The target is MepB, a protein from Leptospira; the sequence used here may be just one domain of it. The binding site combines strands bearing aromatic side chains with loops rich in lysine and arginine.

Target: MLKNGMNNIISLPESLSKVNLLFSKNCNIEIKSYQLERESLDYNAALFNLDKKQAIFRLAKITPKKIGFFVTLWKRNKRGITVPFDKNDDIDLIIIEVRKLNRIGHFVFSKSLLIEKGIITSKNEGKRGFRIYPPWESPSSKQAIVSQNWQSLYFFEHGKMDIDDSVRLKNFLF

Starting design, a 73-residue minibinder: MARRRRKMTPEERKRVLELSAKLYDKGEDEIINKLINLAANGLIQDKEYFEAFAEKYGEKSGLKESDFEEVLR

Computed backbone of the complex, before any changes:
């Protein structure tokens, strides 16, 4: 059964091709249904399913004058007001793609992790955007290094995954 | 309310994200939340509205008003 907004599998938008390869090559899971989000500050923003998991997809943007990337992560509530995602939202994963020159990678975060980090609302209001640092960045501030350290545990670089990375990715899904 | 719904250009979006990163490095999550809300509702392009925003939050953030004004270029 196709979800609302789904195109057929063979016409998966190019913006989702690399994240689809990540899961098809390493987990034998294809993106079979998706919905593009039209009003996001990231035109590549999407919702999709990975088997029984629901994923939020974002493309982070390079910040030219500062090392690292910035990503927005928000929705509209019933009143049309922008809010962070919430622990009660029907999402399991938050997947963020980063690209710099020839390097492409994905962070695969769980909802519970981002609650712990204060990004997804639980007892305290979350954030509508945050900094993200793939391992190929060399930030010098303590706050950026701390962020990079925990984020790197959930990072997978296109074209550089070994069997341990594949097992690690599967463990996030299963 | 659907006013201010036009899409930002890639350049406008880049400037919003650059300001957001500067604010994030200053720990100004509340100002970022307001900036993202302005952008999502198309109010960034309302010069009068954004200049009031920049005046209100410029000094509080530890950034210069010119950092905010760059978004309007």
């Amino acid at each position: 059964m196709l979800k609302n907004g789904m195109n057929n599998i063979i016409s998966l938008p190019e913006s989702l091709s690399k994240v689809n390869l990540l899961f098809s090559k390493n987990c034998n899971i294809e993106i079979k249904s998706y919905q593009l989000e039209r009003e996001s500050l990231d035109y590549n923003a999407a919702l999709f399913n990975l088997d029984k998991k629901q994923a939020i997809f974002r493309l982070a943007k390079i910040t030219p004058k500062k090392i690292g990337f910035f990503v927005t992560l928000w929705k509209r509530n019933k009143r049309g007001i922008t809010v962070p995602f919430d622990k009660n939202d029907d999402i399991d994963l938050i997947i963020i793609e980063v690209r710099k020159l020839n390097r492409i990678g994905h962070f695969v975060f769980s909802k519970s992790l981002l609650i712990e980090k204060g990004i997804i609302t639980s007892k305290n209001e979350g954030k509508r955007g945050f900094r993200i640092y793939p391992p190929w960045e060399s930030p010098s501030s303590k706050q950026a290094i701390v962020s990079q350290n925990w984020q790197s545990l959930y990072f997978f670089e296109h074209g550089k995954m070994d069997i341990d990375d594949s097992v690690r990715l599967k463990n996030f899904l299963f | 309310m659907a006013r201010r719904r036009r899409k930002m250009t890639p350049e406008e979006r880049k400037r919003v994200l650059e300001l957001s990163a500067k604010l994030y490095d200053k720990g100004e999550d509340e100002i970022i939340n307001k900036l993202i809300n302005l952008a999502a509702n198309g109010l960034i392009q309302d010069k009068e509205y954004f200049e009031a925003f920049a005046e209100k939050y410029g000094e509080k953030s530890g950034l210069k008003e010119s950092d905010f004004e760059e978004v309007l270029r």

The binder meets the site through its N-terminal loop and first two helices. Each mutant is made from the best design so far, the template, and compared with it. All structures and binding effects here are computed, and none has been measured.

## Mutant 1

Problem: What does D29→E/N33→I/A40→Q do in helix 2?

Solution: It is predicted to diminish binding, with no reliable pose. In the template, D29 forms a salt bridge with target K127, N33 hydrogen-bonds to target R128, and A40 rests on target W74. Isoleucine's side chain cannot hydrogen-bond and glutamine may crowd W74, but neither effect is isolated.

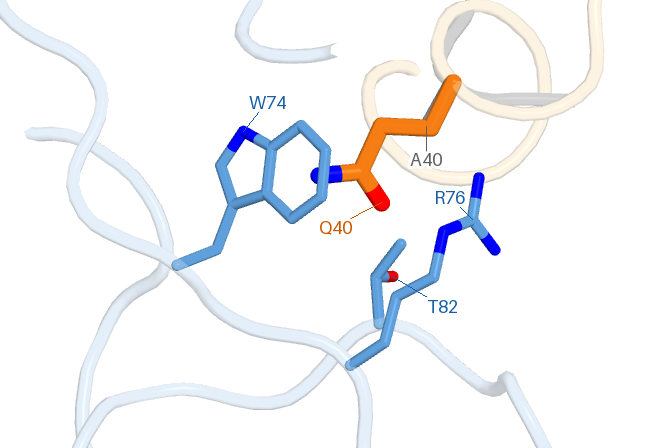
A40→Q laid onto the template's pose near target W74, R76 and T82, with the old side chain gray, the new one orange and target residues blue. Throughout, dashed lines are the polar contacts of just the one model drawn; only those that persist from model to model count as bonds in the text.

## Mutant 2

Problem: How does L17→M/N37→E, spanning helices 1 and 2, fare?

Solution: The pair is predicted to boost binding and becomes the template. Flexible M17 keeps leucine's contacts with target K61 and F70 and also reaches L41 and T72. E37 retains asparagine's hydrogen bond to target T82, adding packing and a bond to its backbone. Extra reach may help at either position.

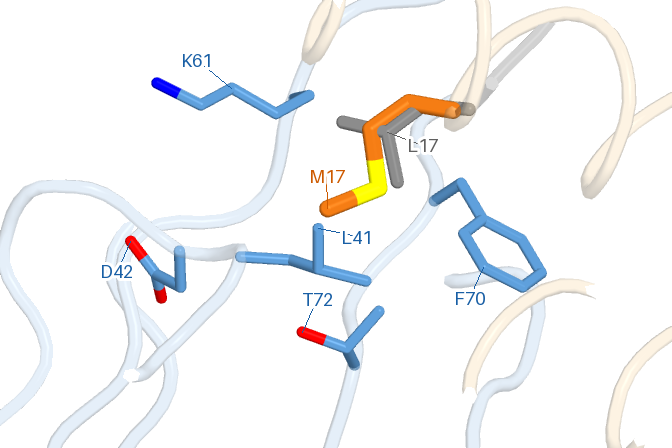
L17→M among target L41, K61, F70 and T72.

## Mutant 3

Problem: What about R4→I/E18→A, in the N-terminal loop and helix 1?

Solution: The result is a large predicted loss, and the pose is uncertain. R4 has no lasting target contact and E18 only grazes target P64 and K65, so the contacts do not explain it.

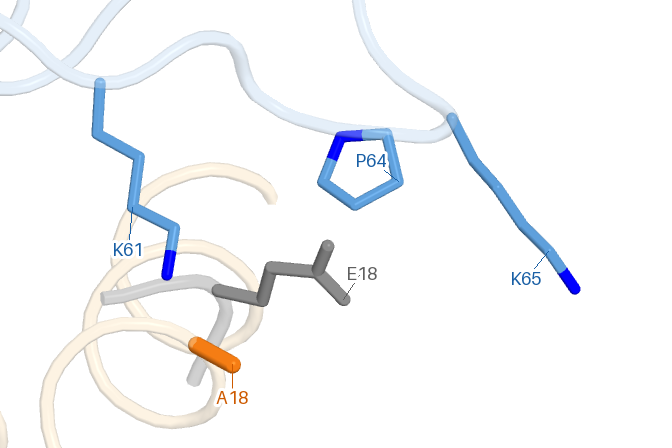
E18→A near target K61, P64 and K65.

## Mutant 4

Problem: What follows from lengthening a side chain in each interface helix with A21→L/N33→Q?

Solution: This is predicted to diminish binding sharply, leaving no dependable pose. A21 nestles against target T63, F70 and R131, where leucine may not fit. Glutamine keeps the amide of N33 but could misplace it relative to target R128.

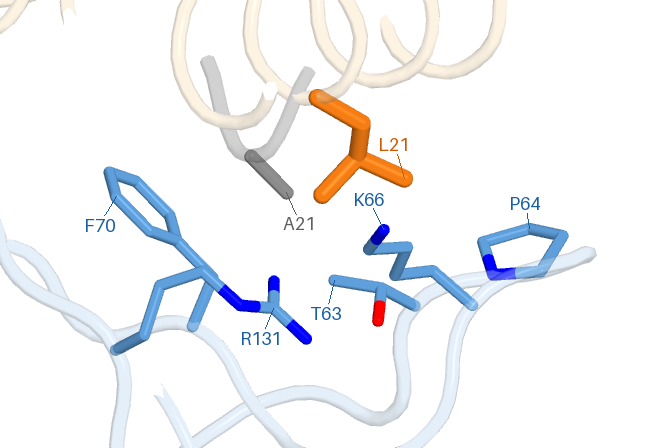
A21→L beside target T63, F70 and R131.

## Mutant 5

Problem: What happens with A21→V/I36→A/A39→L across the same helices?

Solution: A large loss is predicted, without a trustworthy pose. Branched valine may crowd the space around position 21. Alanine has little to replace the packing of I36 on target L41, W74 and R128, while leucine adds bulk where A39 meets target L41. Any of these could contribute.

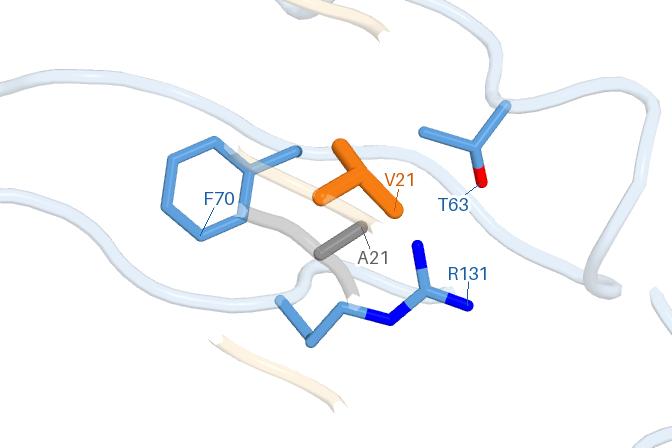
A21→V laid onto the template's pose near target T63, F70 and R131.

## Mutant 6

Problem: How do glutamines in helices 1 and 2, E18→Q/N33→Q, perform?

Solution: They give a large predicted loss and an unresolved pose. E18 is marginal to the interface, whereas N33 bonds to target R128. N33→Q is shared with mutant 4, which casts suspicion on it, though it never appears alone.

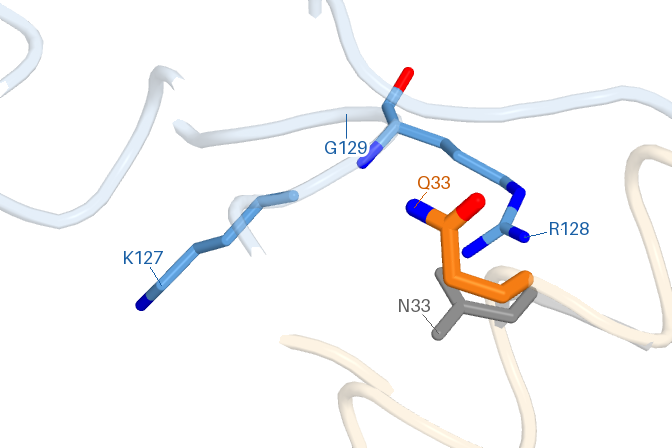
N33→Q laid onto the template's pose near target K127, R128 and G129.

## Mutant 7

Problem: What comes of removing charges from helix 1 with R13→A/K14→Q/E18→N?

Solution: A predicted gain makes this the new template. A13 keeps arginine's contact with target L41 but leaves Y43, which now packs against binder P10 and bonds to the backbone of binder M8. Q14 hydrogen-bonds to the backbone of target I62, where lysine had no steady partner. N18 brushes target I62, T63 and P64. Together they may let the helix settle closer.

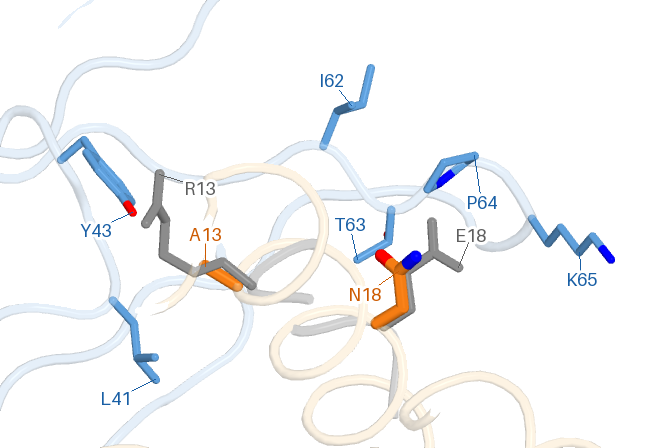
E18→N and R13→A with target L41, Y43, I62 and P64.

## Mutant 8

Problem: What is the effect of K7→P/A13→L, in the N-terminal loop and helix 1?

Solution: It is predicted to diminish binding greatly. P7 gives up lysine's packing on target Y43. L13 touches target K61 as well as L41, but binder P10 leaves Y43 and binder M17 leaves target V71 and T72. A stiffer loop or bulkier helix may disturb the fit.

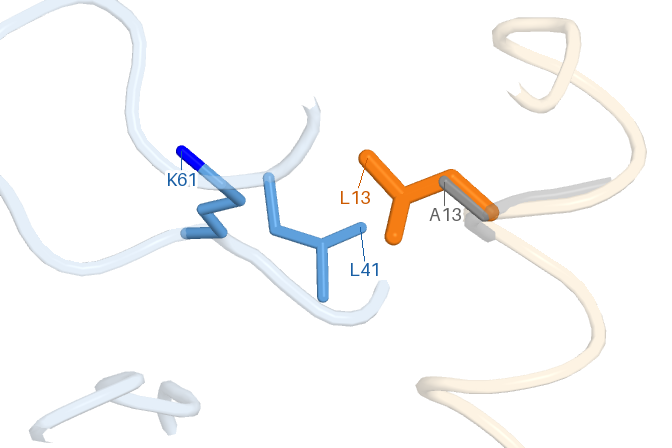
A13→L near target L41 and K61, with the old binder laid onto the new pose.

## Mutant 9

Problem: Does E28→R, a charge reversal in the loop before helix 2, matter?

Solution: It is predicted to boost binding and is carried forward. Neither side chain holds a steady target contact. Elsewhere, binder K7 gains a hydrogen bond to the backbone of target R38 and binder M17 loses target V71. The contacts offer no direct explanation.

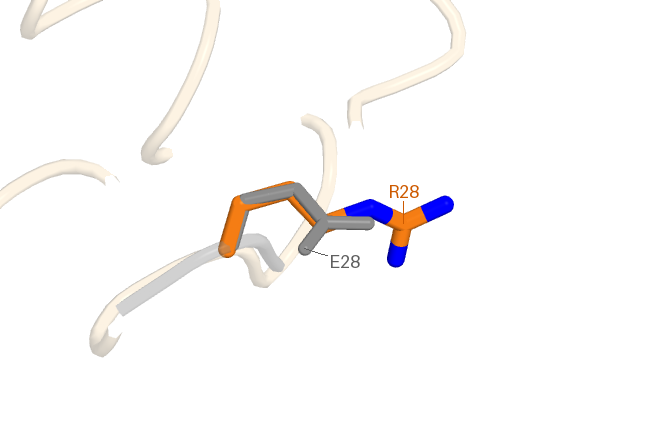
E28→R, with no target residue close enough to draw.

## Mutant 10

Problem: How does R5→Y/N18→R/S20→L, in the N-terminal loop and helix 1, compare?

Solution: It brings a large predicted loss. Position 5 stays unengaged, R18 packs on target P64, and L20 touches target F70 as serine did, while binder Y24 loses target K127. Arginine may be unwelcome beside the target's lysine-rich loop, or leucine too bulky.

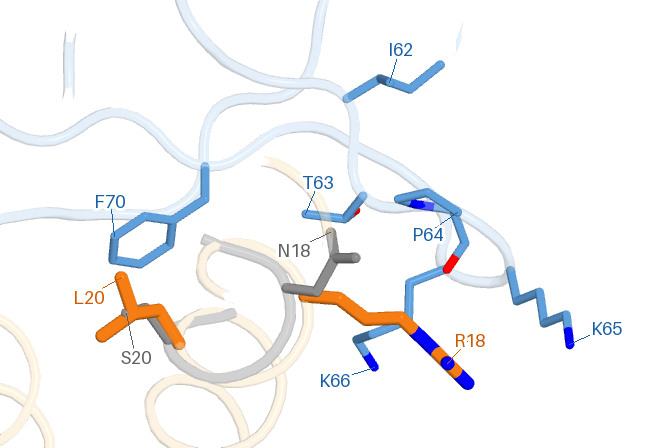
N18→R and S20→L near target P64, K65, K66 and F70.

## Mutant 11

Problem: What do the conservative mutations D29→E/E37→Q/E70→D do in helices 2 and 4?

Solution: Predicted binding is essentially unchanged, so the template stays. E29 preserves the salt bridge to target K127. Q37 keeps the bonds to target T82 and adds packing on I81, while D70 drops a faint contact with target K65. Small gains and losses may cancel.

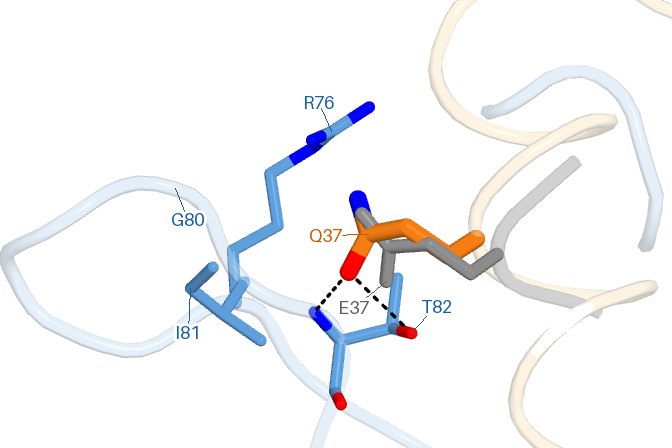
E37→Q beside target G80, I81 and T82.

## Mutant 12

Problem: Where does K7→E/A13→Q/A21→H, in the N-terminal loop and helix 1, lead?

Solution: It leads to a large predicted loss, with no credible pose. Glutamate cannot donate lysine's hydrogen bond to the backbone of target R38. The other mutations enlarge alanines lying against target L41 and F70, so crowding is also plausible.

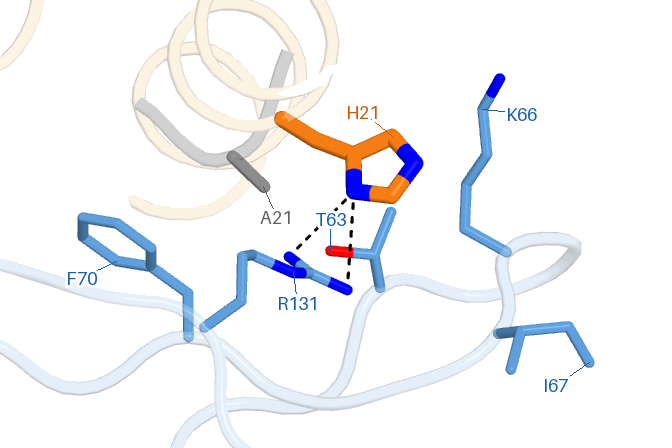
A21→H among target T63, K66, F70 and R131.

## Mutant 13

Problem: What happens when P10→Y/A40→I adds bulk to helices 1 and 2?

Solution: Binding is predicted to diminish steeply, and the pose is in doubt. P10 packs on target Y43. A40 touches target W74 while its backbone bonds to target R76, a close approach that branched isoleucine could obstruct.

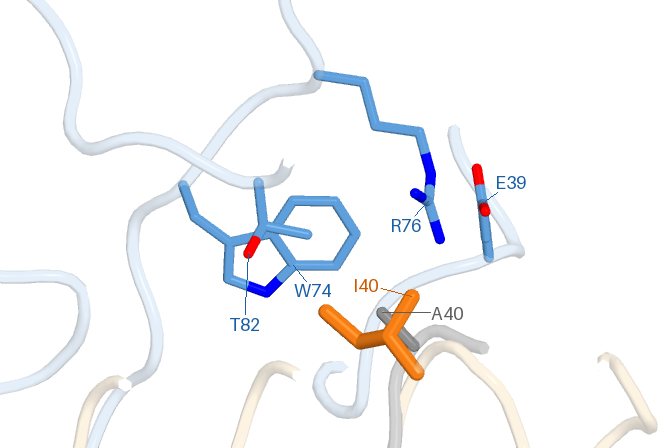
A40→I near target W74, R76 and T82.

## Mutant 14

Problem: How does M8→W/Q14→W/N33→W fare across the N-terminal loop and both interface helices?

Solution: The tryptophans produce a large predicted loss. W8 adds target S40 to methionine's contacts. W14 packs on target K61, I62 and P64 but forfeits the bond to I62, and W33 touches target R128 without bonding to it. Extra packing apparently fails to replace those hydrogen bonds.

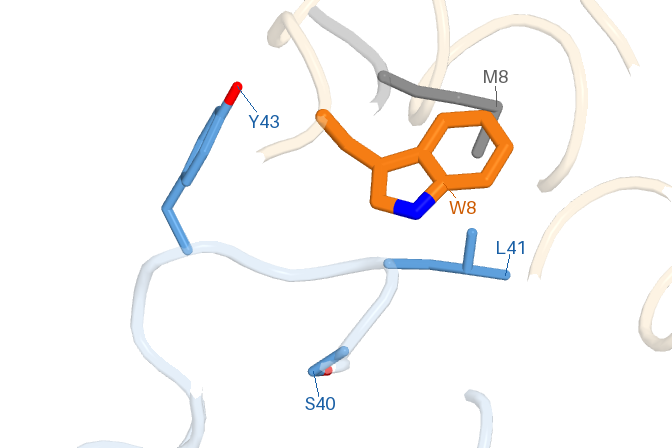
M8→W beside target S40, L41 and Y43.

## Mutant 15

Problem: What does D25→P do late in helix 1?

Solution: On its own, it is predicted to diminish binding severely. Aspartate's salt bridges to target K66 and R131 vanish, and proline only skims target Q143. The pose shifts, taking binder Y24 off target F70. The lost charge and proline's tendency to distort helices could both be responsible.

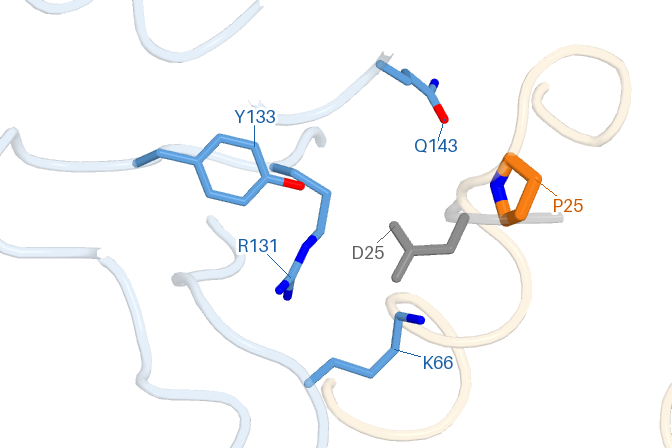
D25→P with target K66, R131 and Q143.

## Mutant 16

Problem: What results from K7→R/D29→T/A40→H, in the N-terminal loop and helix 2?

Solution: The prediction is a large loss. R7 extends lysine's hydrogen bonding to the backbones of target S40 and D42, and H40 adds bonds to target W74 and the E39 backbone. But neutral T29 loses the salt bridge to target K127, and binder A21 and D25 lose packing. These costs seem to outweigh the new bonds.

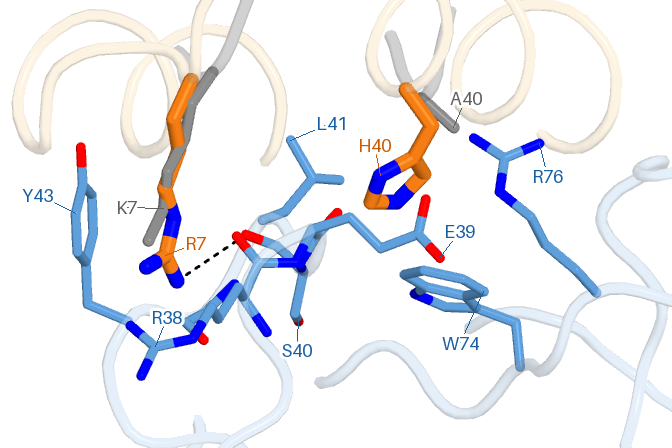
A40→H and K7→R near target R38, E39, S40, D42 and W74.

## Mutant 17

Problem: How does I32→L/E37→Q/Y49→E, in helices 2 and 3, turn out?

Solution: It yields a predicted gain and becomes the template. Q37 keeps the bonds to target T82, packs on I81 and bonds to the G80 backbone, as an amide donor can. L32 grazes target F70, unlike isoleucine, and position 49 stays unengaged. E37→Q also appears in mutant 11, with no net predicted change, so it cannot take sole credit.

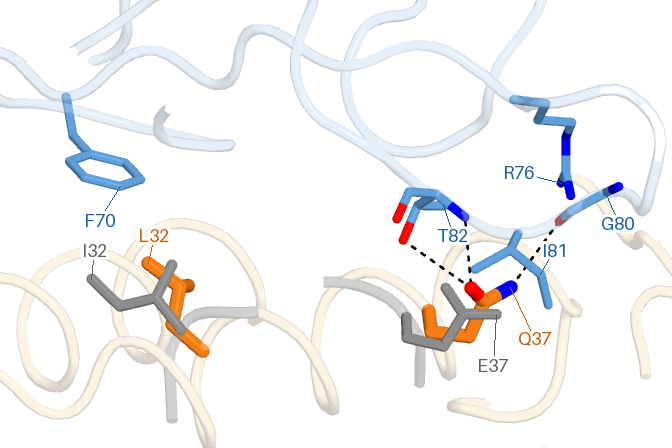
E37→Q and I32→L with target F70, G80, I81 and T82.

## What MepB wants from a binder

Mutant 17 is the best design overall, with a confidently modelled interface and a large predicted gain over the start. It carries R13→A/K14→Q/L17→M/E18→N/E28→R/I32→L/N37→Q/Y49→E.

Final design: MARRRRKMTPEEAQRVMNLSAKLYDKGRDEILNKLIQLAANGLIQDKEEFEAFAEKYGEKSGLKESDFEEVLR

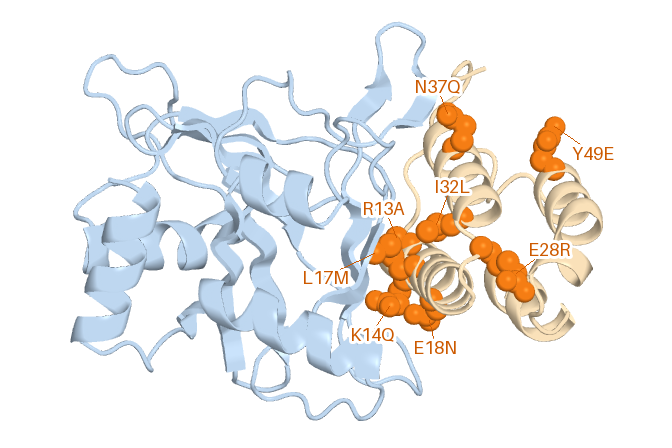
The final complex, with the target pale blue, the binder pale orange and side chains that differ from the start as orange spheres.

The predictions favor a hydrophobic center: binder M17 across target L41, F70 and T72, binder Y24 on target F70 and F130, and binder I36 on target W74. Binder K7 and P10 cover target Y43 at the edge.

Around this, they favor acids at binder positions 25 and 29, facing target R131 and K127, with aspartate or glutamate tolerated at 29. Amides suit the hydrogen-bonding positions: binder Q14 to target I62, binder N33 to target R128, and binder Q37 to target G80 and T82.

Alanine is favored at binder positions 13, 21 and 40. Every mutant that enlarges one of these alanines, or replaces N33, shows a predicted loss, though always alongside other mutations. The predictions argue against proline at 25, and against bulk that adds contacts at the expense of existing hydrogen bonds and salt bridges.